Q: The target is a C2H2-type domain-containing protein from the Asgard group.

Target sequence: MSLDEIPNQITVSLGRRGFDPIHPKQCSKCGNPNQSRLKLLEKIEQDKVIHEKGEKSTIDYKIQCLNCQNIFYIRLQHLIHYQEDEEKRVTTKVNILDVNKNDLGWLGNY

Starting antibody Fv: VH: EVKLEESGGGLVQPGGSMKLSCAASGFTFSKVSMDWVRQSPEKGLEWVAEIRNKKKDYAIHYAESVKGRFTVSRDDSKSSVYLQMNSLRAEDTGIYYCSGKSFDYWGQGTLVTVSA VL: QVVLTQSPGIMSASPGEKVTITCSASSSDLFLYWFQQKPGTSPKLWIYSESNLSSGVPARFRGSGSGTSYSLTISRMEAEDAATYYCQQIFEDPRTFGGGTKLEIK

The predicted pose of the binder on its target:
Amino acid sequence: MSLDEIPNQITVSLGRRGFDPIHPKQCSKCGNPNQSRLKLLEKIEQDKVIHEKGEKSTIDYKIQCLNCQNIFYIRLQHLIHYQEDEEKRVTTKVNILDVNKNDLGWLGNY
Amino acid sequence: EVKLEESGGGLVQPGGSMKLSCAASGFTFSKVSMDWVRQSPEKGLEWVAEIRNKKKDYAIHYAESVKGRFTVSRDDSKSSVYLQMNSLRAEDTGIYYCSGKSFDYWGQGTLVTVSA
Amino acid sequence: QVVLTQSPGIMSASPGEKVTITCSASSSDLFLYWFQQKPGTSPKLWIYSESNLSSGVPARFRGSGSGTSYSLTISRMEAEDAATYYCQQIFEDPRTFGGGTKLEIK
């Protein structure tokens, strides 16, 4: 069980001047970006939500920062919108949550 | 180039009827589900009806506000979708758009005014 | 049915100003679309699947949100951004739109 399913960086959407890649694997409190200092405590998979027009699945990675002992979550949501004739739109949203699962913000999509 | 063109709008009295048409080109019409969406200043955009493509057996869905009064249909040989509106009410006034492929395609709209 | 509540209903912004428009949903686990509409034209799909910009949409636009709270943000307002913006959900029937936010340039 590892953090490898979370990308090391996300390019924020098209065309933003002075691109700042987002690095999702960082502590929500101290900002520590060193992945060797982030301990995965638990991978929590929610049941897939399925509608006629699409799917949403959610995975929460519970993480402890070994530098400041903060416990937080990185949430991946896989979003699939079924188009006509087997075409589909796919995206993965990345959010960061505090220990109580309060949403601290959207980090980016890929 | 995808093109959708609505027609058939106009002035109608409450309780009256009207039929809208939407002619399509630039894509394989029989493979695309079509929607009607209306717009008014008071309510903004409001989904009205869907008719699915041939693969989905032309399944039809309506907004509750129009169910029983409106009928959507399509003719794939003419690349056209239709909206028959009966028992019209003042609150049905608005610009009616045809839209397709999960709202990727939009026509220019046709104005329907229901007024005494 | 799912109710989408947009806020504010109308706002003005000066060139260069950051703009945030919100869309609040009555249920979670939805996919959110955003449309831009200028007077006399049909709506245009602007942001799909909550945060993906449609082709040709300027990078100053950003979609975000999760759960029941979603937003459209313009990092630096431009005159051409003056329009009405609608959120929409399409995964629960009946499909529903928000009430719209009219954005004006000062």

A: The structures and the gains or losses in binding all come from computation, and no measurement confirms them.

Q: Numbering each chain sequentially, what does light-chain leucine 30 to isoleucine do?

A: Predicted binding is much stronger, and this variant becomes the running best. Either residue in this CDR-L1 position makes a backbone hydrogen bond to target Lys56. Light-chain Ser28 now adds another, while heavy-chain Asn53 loses its bond to target Glu84. Isoleucine branches close to the backbone and may steady the loop, but the contacts hardly explain so large a gain.

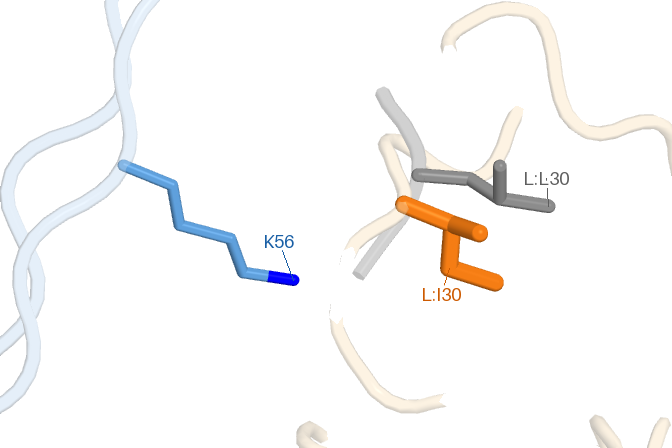
Light-chain leucine 30 to isoleucine beside target Lys56, with the old side chain gray, the new one orange and target residues blue. Throughout, dashed lines are the polar contacts of just the one model drawn; the text follows the consensus of the predictions, so the two can differ.

Q: And next door, light-chain phenylalanine 31 to tyrosine?

A: It is predicted to impair binding severely, so phenylalanine stays. Phe31 lies against target Glu55, Lys56, Leu79, Ile80 and His81. Tyrosine keeps the last three and hydrogen bonds to the His81 backbone, while light-chain Ser66 loses a bond to target Arg75. A longer side chain with a polar tip may fit this partly hydrophobic patch poorly, even with a new hydrogen bond.

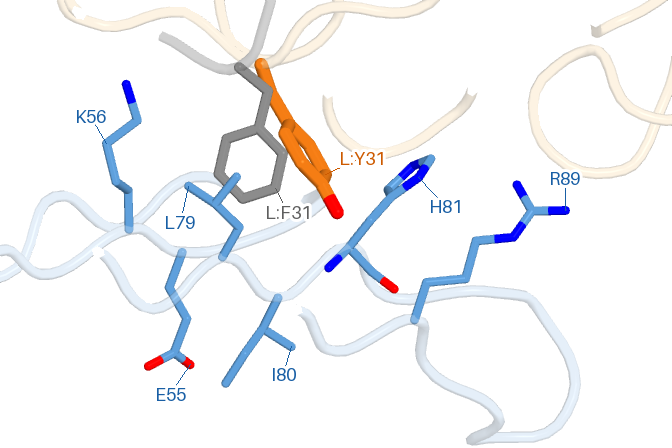
Light-chain phenylalanine 31 to tyrosine, with target Glu55, Lys56, Leu79, Ile80 and His81.

Q: What about light-chain phenylalanine 91 to tyrosine, in CDR-L3?

A: Predicted binding is essentially unchanged, as is the running best. Both rings rest on target Val49 and His51, though tyrosine gives up the contact with Gly54. The hydroxyl seems to be tolerated without contributing anything.

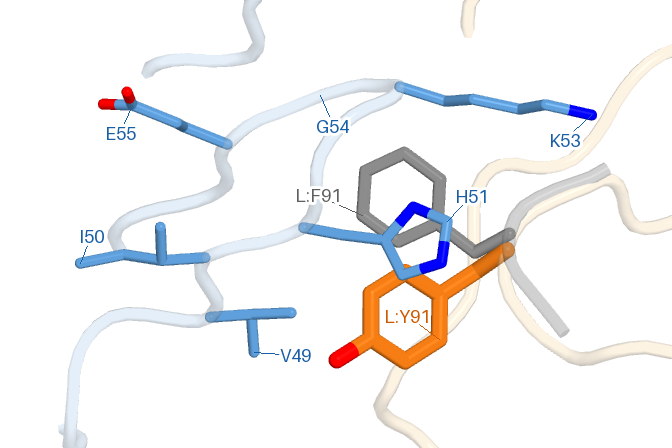
Light-chain phenylalanine 91 to tyrosine, with target Val49, His51 and Gly54.

Q: And light-chain phenylalanine 91 to leucine?

A: This mutation is predicted to improve binding and joins Ile30 in the running best. Leucine leaves target Val49 but keeps His51 and Gly54, reaches Lys53, and makes a backbone hydrogen bond to His51. A compact hydrophobic side chain probably settles against this turn in the target more easily than a rigid ring.

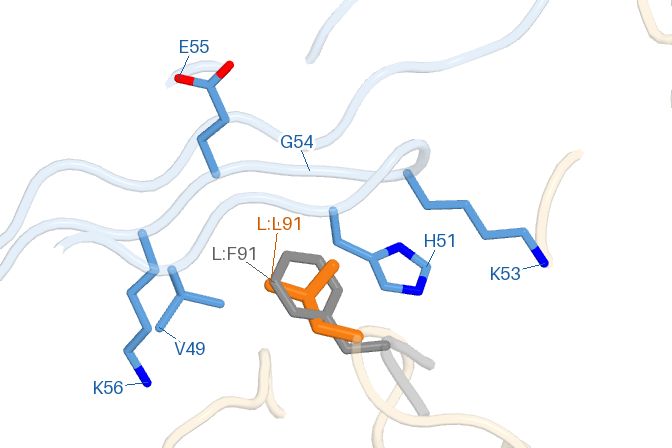
Light-chain phenylalanine 91 to leucine, with target Val49, His51, Lys53 and Gly54.

Q: In CDR-L2, what comes of light-chain leucine 53 to glycine?

A: Predicted binding is weaker, and leucine is retained. Leu53 leans on target Leu14, which glycine scarcely reaches. Removing the side chain also frees the backbone, so the cost may come from a looser loop as much as from lost hydrophobic contact.

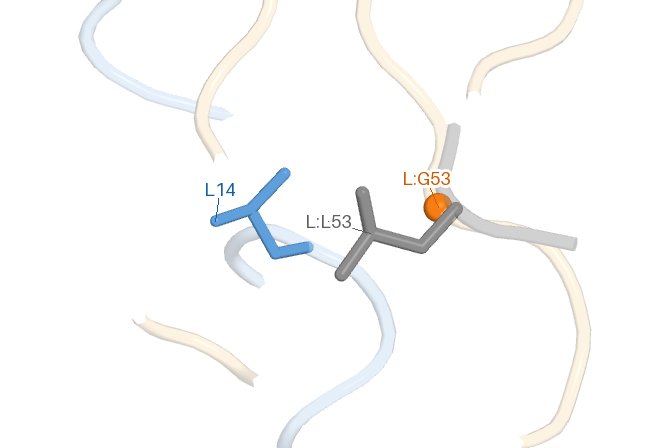
Light-chain leucine 53 to glycine, beside target Leu14.

Q: How does the design fare with heavy-chain lysine 31 to glutamate and serine 33 to threonine together?

A: Predicted binding stays about level, and neither is carried forward. In CDR-H1, Glu31 touches target Asp85 as lysine does, but brings two negative charges together. Thr33 keeps serine's backbone and side-chain hydrogen bonds to target Glu84. Any repulsion may be softened by water, though the pair cannot reveal each mutation's effect.

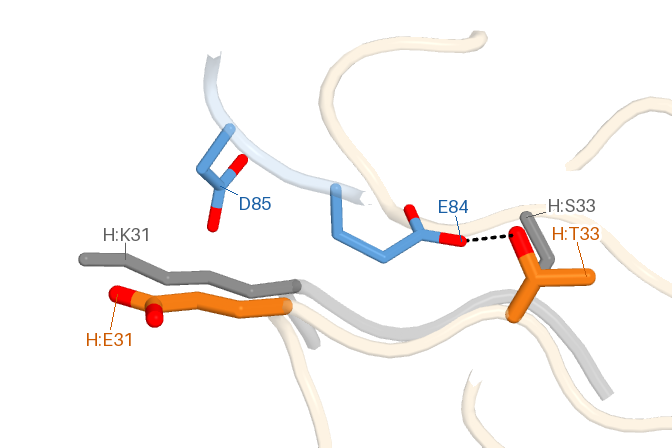
Heavy-chain lysine 31 to glutamate and serine 33 to threonine, with target Glu84 and Asp85.

Q: What does light-chain isoleucine 90 to leucine do?

A: It makes no real difference to predicted binding, so Ile90 stays. Both isomers touch target His81 from CDR-L3, and leucine also reaches Lys53. Either hydrophobic shape apparently serves.

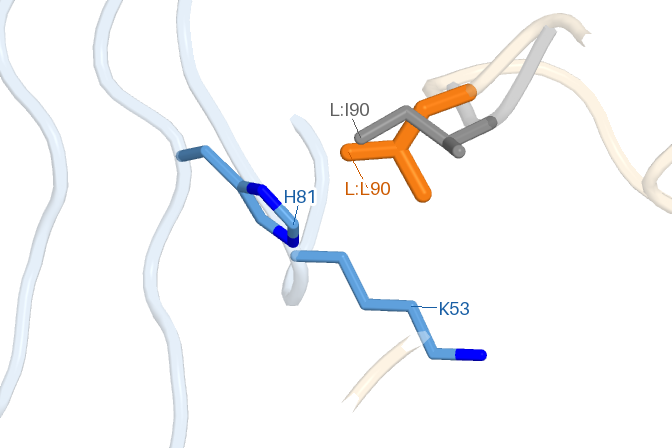
Light-chain isoleucine 90 to leucine, with target Lys53 and His81.

Q: And heavy-chain serine 33 to threonine by itself?

A: Predicted binding is about the same, and the running best keeps serine. Threonine preserves the hydroxyl and both hydrogen bonds to target Glu84. Since this mutation is neutral alone, the earlier charge reversal at heavy-chain 31 probably matters little too.

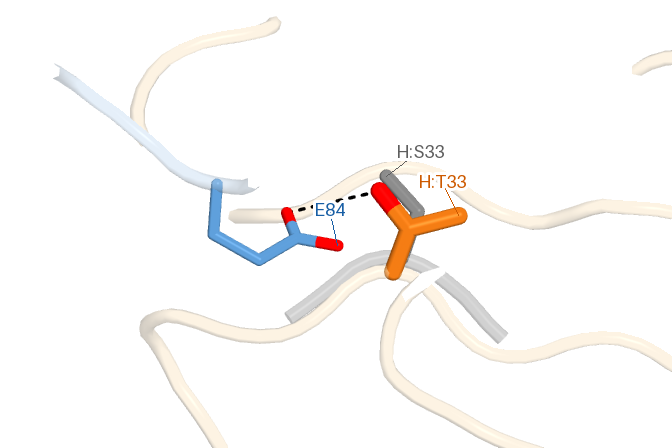
Heavy-chain serine 33 to threonine, beside target Glu84.

Q: What happens in CDR-H3 with heavy-chain lysine 101 to asparagine and aspartate 104 to tryptophan?

A: The pair is predicted to impair binding heavily and is set aside. In the running best, Lys101 forms a salt bridge with target Glu87, and Asp104 another with Arg89. The variant has no reliable predicted placement on the target, so its contacts cannot be read. Losing both charges is a plausible cause, as is tryptophan's bulk, and neither mutation can be singled out.

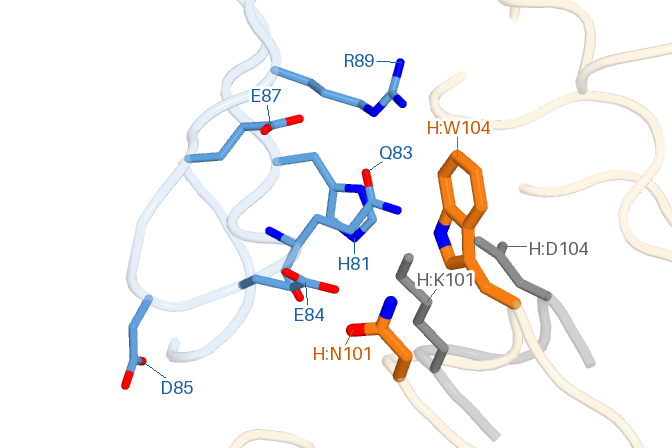
Heavy-chain lysine 101 to asparagine and aspartate 104 to tryptophan, with target Glu87 and Arg89.

Q: What about heavy-chain asparagine 53 to phenylalanine, in CDR-H2?

A: Predicted binding holds roughly steady, and asparagine remains. Asn53 only grazes target Glu84, whereas the ring lies against Asp85. Heavy-chain Val32, Arg52 and Lys55 gain contacts, but Ser33 loses a hydrogen bond to target Glu84. The added packing and the lost bond may cancel.

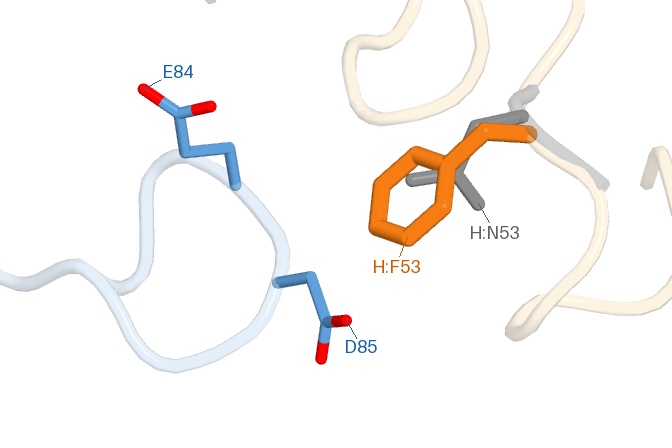
Heavy-chain asparagine 53 to phenylalanine, with target Glu84 and Asp85.

Q: And light-chain tyrosine 33 to methionine with leucine 53 to isoleucine?

A: Together they leave predicted binding about where it is, and neither is adopted. Met33, in CDR-L1, still touches target His81 but lacks tyrosine's hydrogen bond to it. Ile53 just brushes target Leu14 and Gly15. Light-chain Tyr70 gains a bond to target Lys56, and Leu91 gains packing while Phe31 loses some. Neither the His81 bond nor close contact with Leu14 looks essential, although these shifts could be compensating.

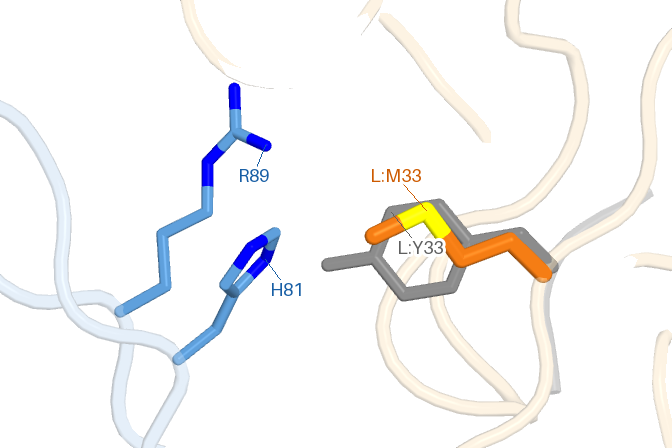
Light-chain tyrosine 33 to methionine, with target His81 and Arg89.

Q: What is the effect of light-chain leucine 91 to serine?

A: Predicted binding is far weaker, so leucine stays. Serine keeps the backbone hydrogen bond to target His51 but loses the packing against His51, Lys53 and Gly54. Light-chain Ser28 also loses its bond to target Lys56, and Phe31 slips off Ile80 and His81. Given how leucine and both aromatic residues fare, this position seems to need hydrophobic bulk, perhaps partly to support CDR-L1.

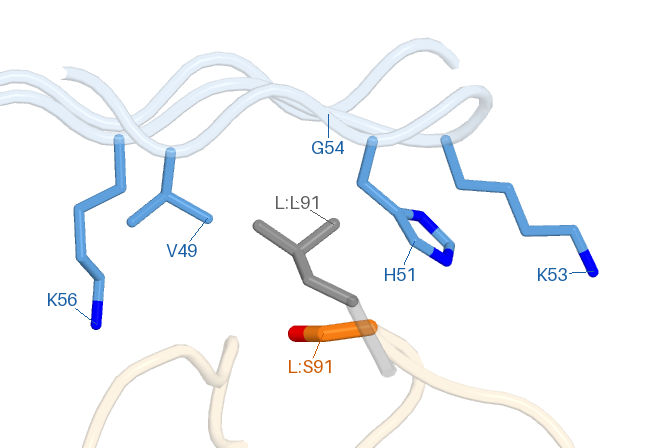
Light-chain leucine 91 to serine, with target His51, Lys53 and Gly54.

Q: What of light-chain phenylalanine 31 to leucine with tyrosine 33 to phenylalanine?

A: Predicted binding is stronger, and both enter the running best. Leu31 keeps only target Leu79 and His81 from phenylalanine's broader footprint. Phe33 stays against His81 without the hydrogen bond. Elsewhere, heavy-chain Asn53 gains a hydrogen bond and heavy-chain Lys56 a salt bridge to target Asp85. Smaller, nonpolar side chains may let the whole antibody seat better, but the credit belongs to the pair.

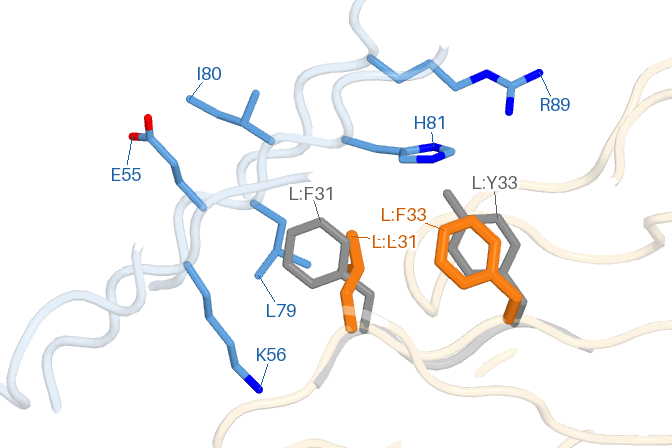
Light-chain phenylalanine 31 to leucine and tyrosine 33 to phenylalanine, with target Glu55, Lys56, Leu79, Ile80 and His81.

Q: In CDR-L2, what does light-chain serine 49 to lysine do?

A: It is predicted to impair binding and is not kept. Serine sits just at the edge of contact with target Leu79, His81 and Thr91. Lysine presses on the first two and hydrogen bonds to Thr91 and the Arg89 backbone. However, heavy-chain Arg52 and Lys56 lose their salt bridges to target Glu84 and Asp85. The long, charged side chain may gain local contacts at the expense of the heavy chain's fit.

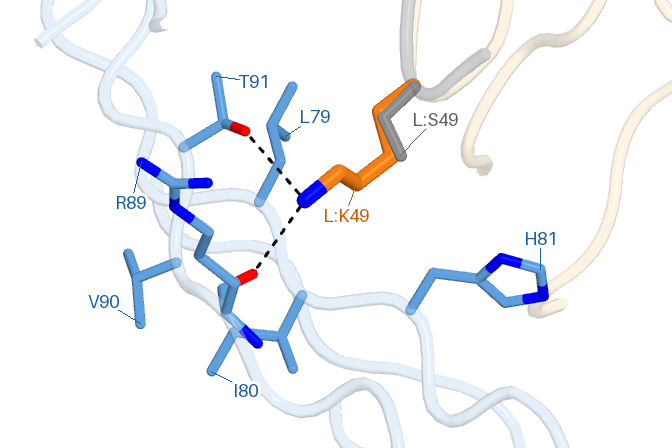
Light-chain serine 49 to lysine, with target Leu79, His81, Arg89 and Thr91.

Q: And light-chain leucine 31 to isoleucine?

A: Predicted binding hardly changes, so Leu31 stays. Isoleucine keeps target Leu79 but loses His81, which light-chain Ile90 now touches instead. Either medium-sized hydrophobic residue seems to suit the site.

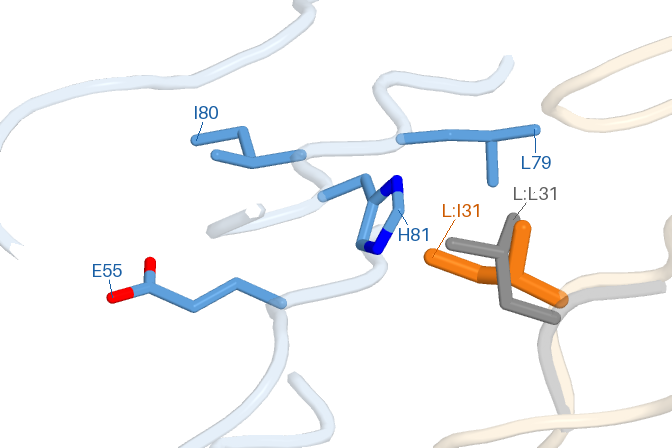
Light-chain leucine 31 to isoleucine, with target Leu79 and His81.

Q: What comes of light-chain glutamate 50 to leucine?

A: Predicted binding is much weaker, and glutamate is retained. From CDR-L2, Glu50 lies against target Leu79 and Lys93 and forms a salt bridge with that lysine. Leucine touches Thr91 and Lys93 but cannot pair with the charge. The antibody shifts: light-chain Asp29 takes up Lys93, and Ser28 and Ile30 lose their backbone bonds to target Lys56. The original salt bridge probably holds the light chain in register.

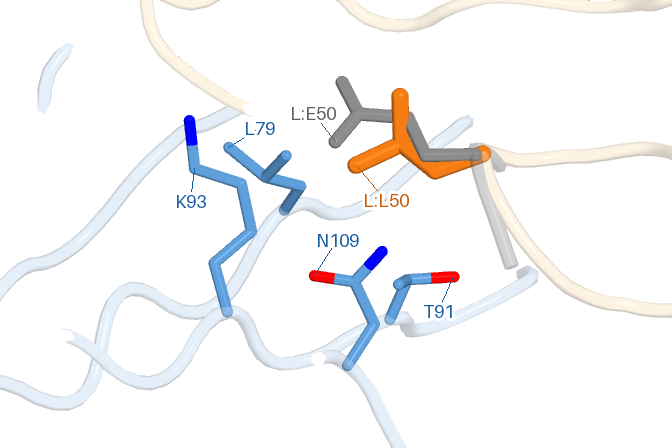
Light-chain glutamate 50 to leucine, with the old binder laid onto the new pose beside target Leu79, Thr91 and Lys93.

Q: Which design is best overall?

A: The one carrying light-chain Ile30, Leu31, Phe33 and Leu91, with the heavy chain unchanged. Its predicted binding is much stronger than the starting antibody's, and its interface is modelled with confidence.

Final sequence: VH: EVKLEESGGGLVQPGGSMKLSCAASGFTFSKVSMDWVRQSPEKGLEWVAEIRNKKKDYAIHYAESVKGRFTVSRDDSKSSVYLQMNSLRAEDTGIYYCSGKSFDYWGQGTLVTVSA VL: QVVLTQSPGIMSASPGEKVTITCSASSSDILLFWFQQKPGTSPKLWIYSESNLSSGVPARFRGSGSGTSYSLTISRMEAEDAATYYCQQILEDPRTFGGGTKLEIK

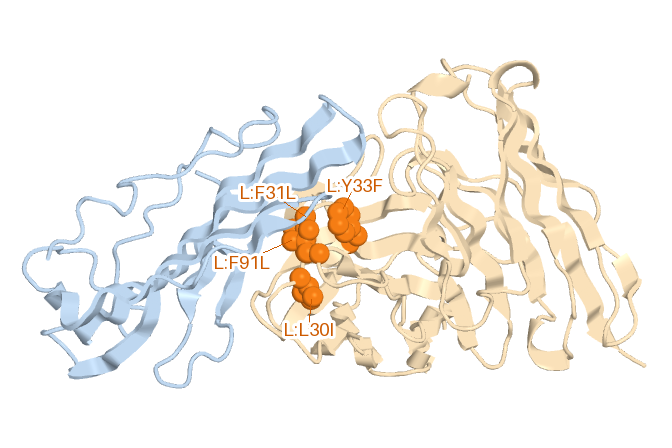
The whole final complex, with the target pale blue, the binder pale orange and side chains that differ from the start as orange spheres.

Q: What does this target want from a binder?

A: The predictions favor nonpolar light-chain side chains of moderate size against the target's strands. That means leucine or isoleucine at 31, together with phenylalanine at 33, over target Leu79 and His81, and leucine at 91 beside target His51 and Gly54. Isoleucine is preferred at light-chain 30, where the backbone bonds to target Lys56.

Around these, they favor keeping complementary charges: light-chain Glu50 for target Lys93, heavy-chain Lys101 and Asp104, tested only together, for Glu87 and Arg89, and the basic CDR-H2 residues facing Glu84 to Glu86. Heavy-chain 31, 33 and 53 and light-chain 90 tolerate the substitutions tried.

In the light chain, the predictions argue against tyrosine at 31, lysine at 49, leucine at 50, glycine at 53 and serine at 91. An extra local contact is favored only if the rest of the interface stays well seated.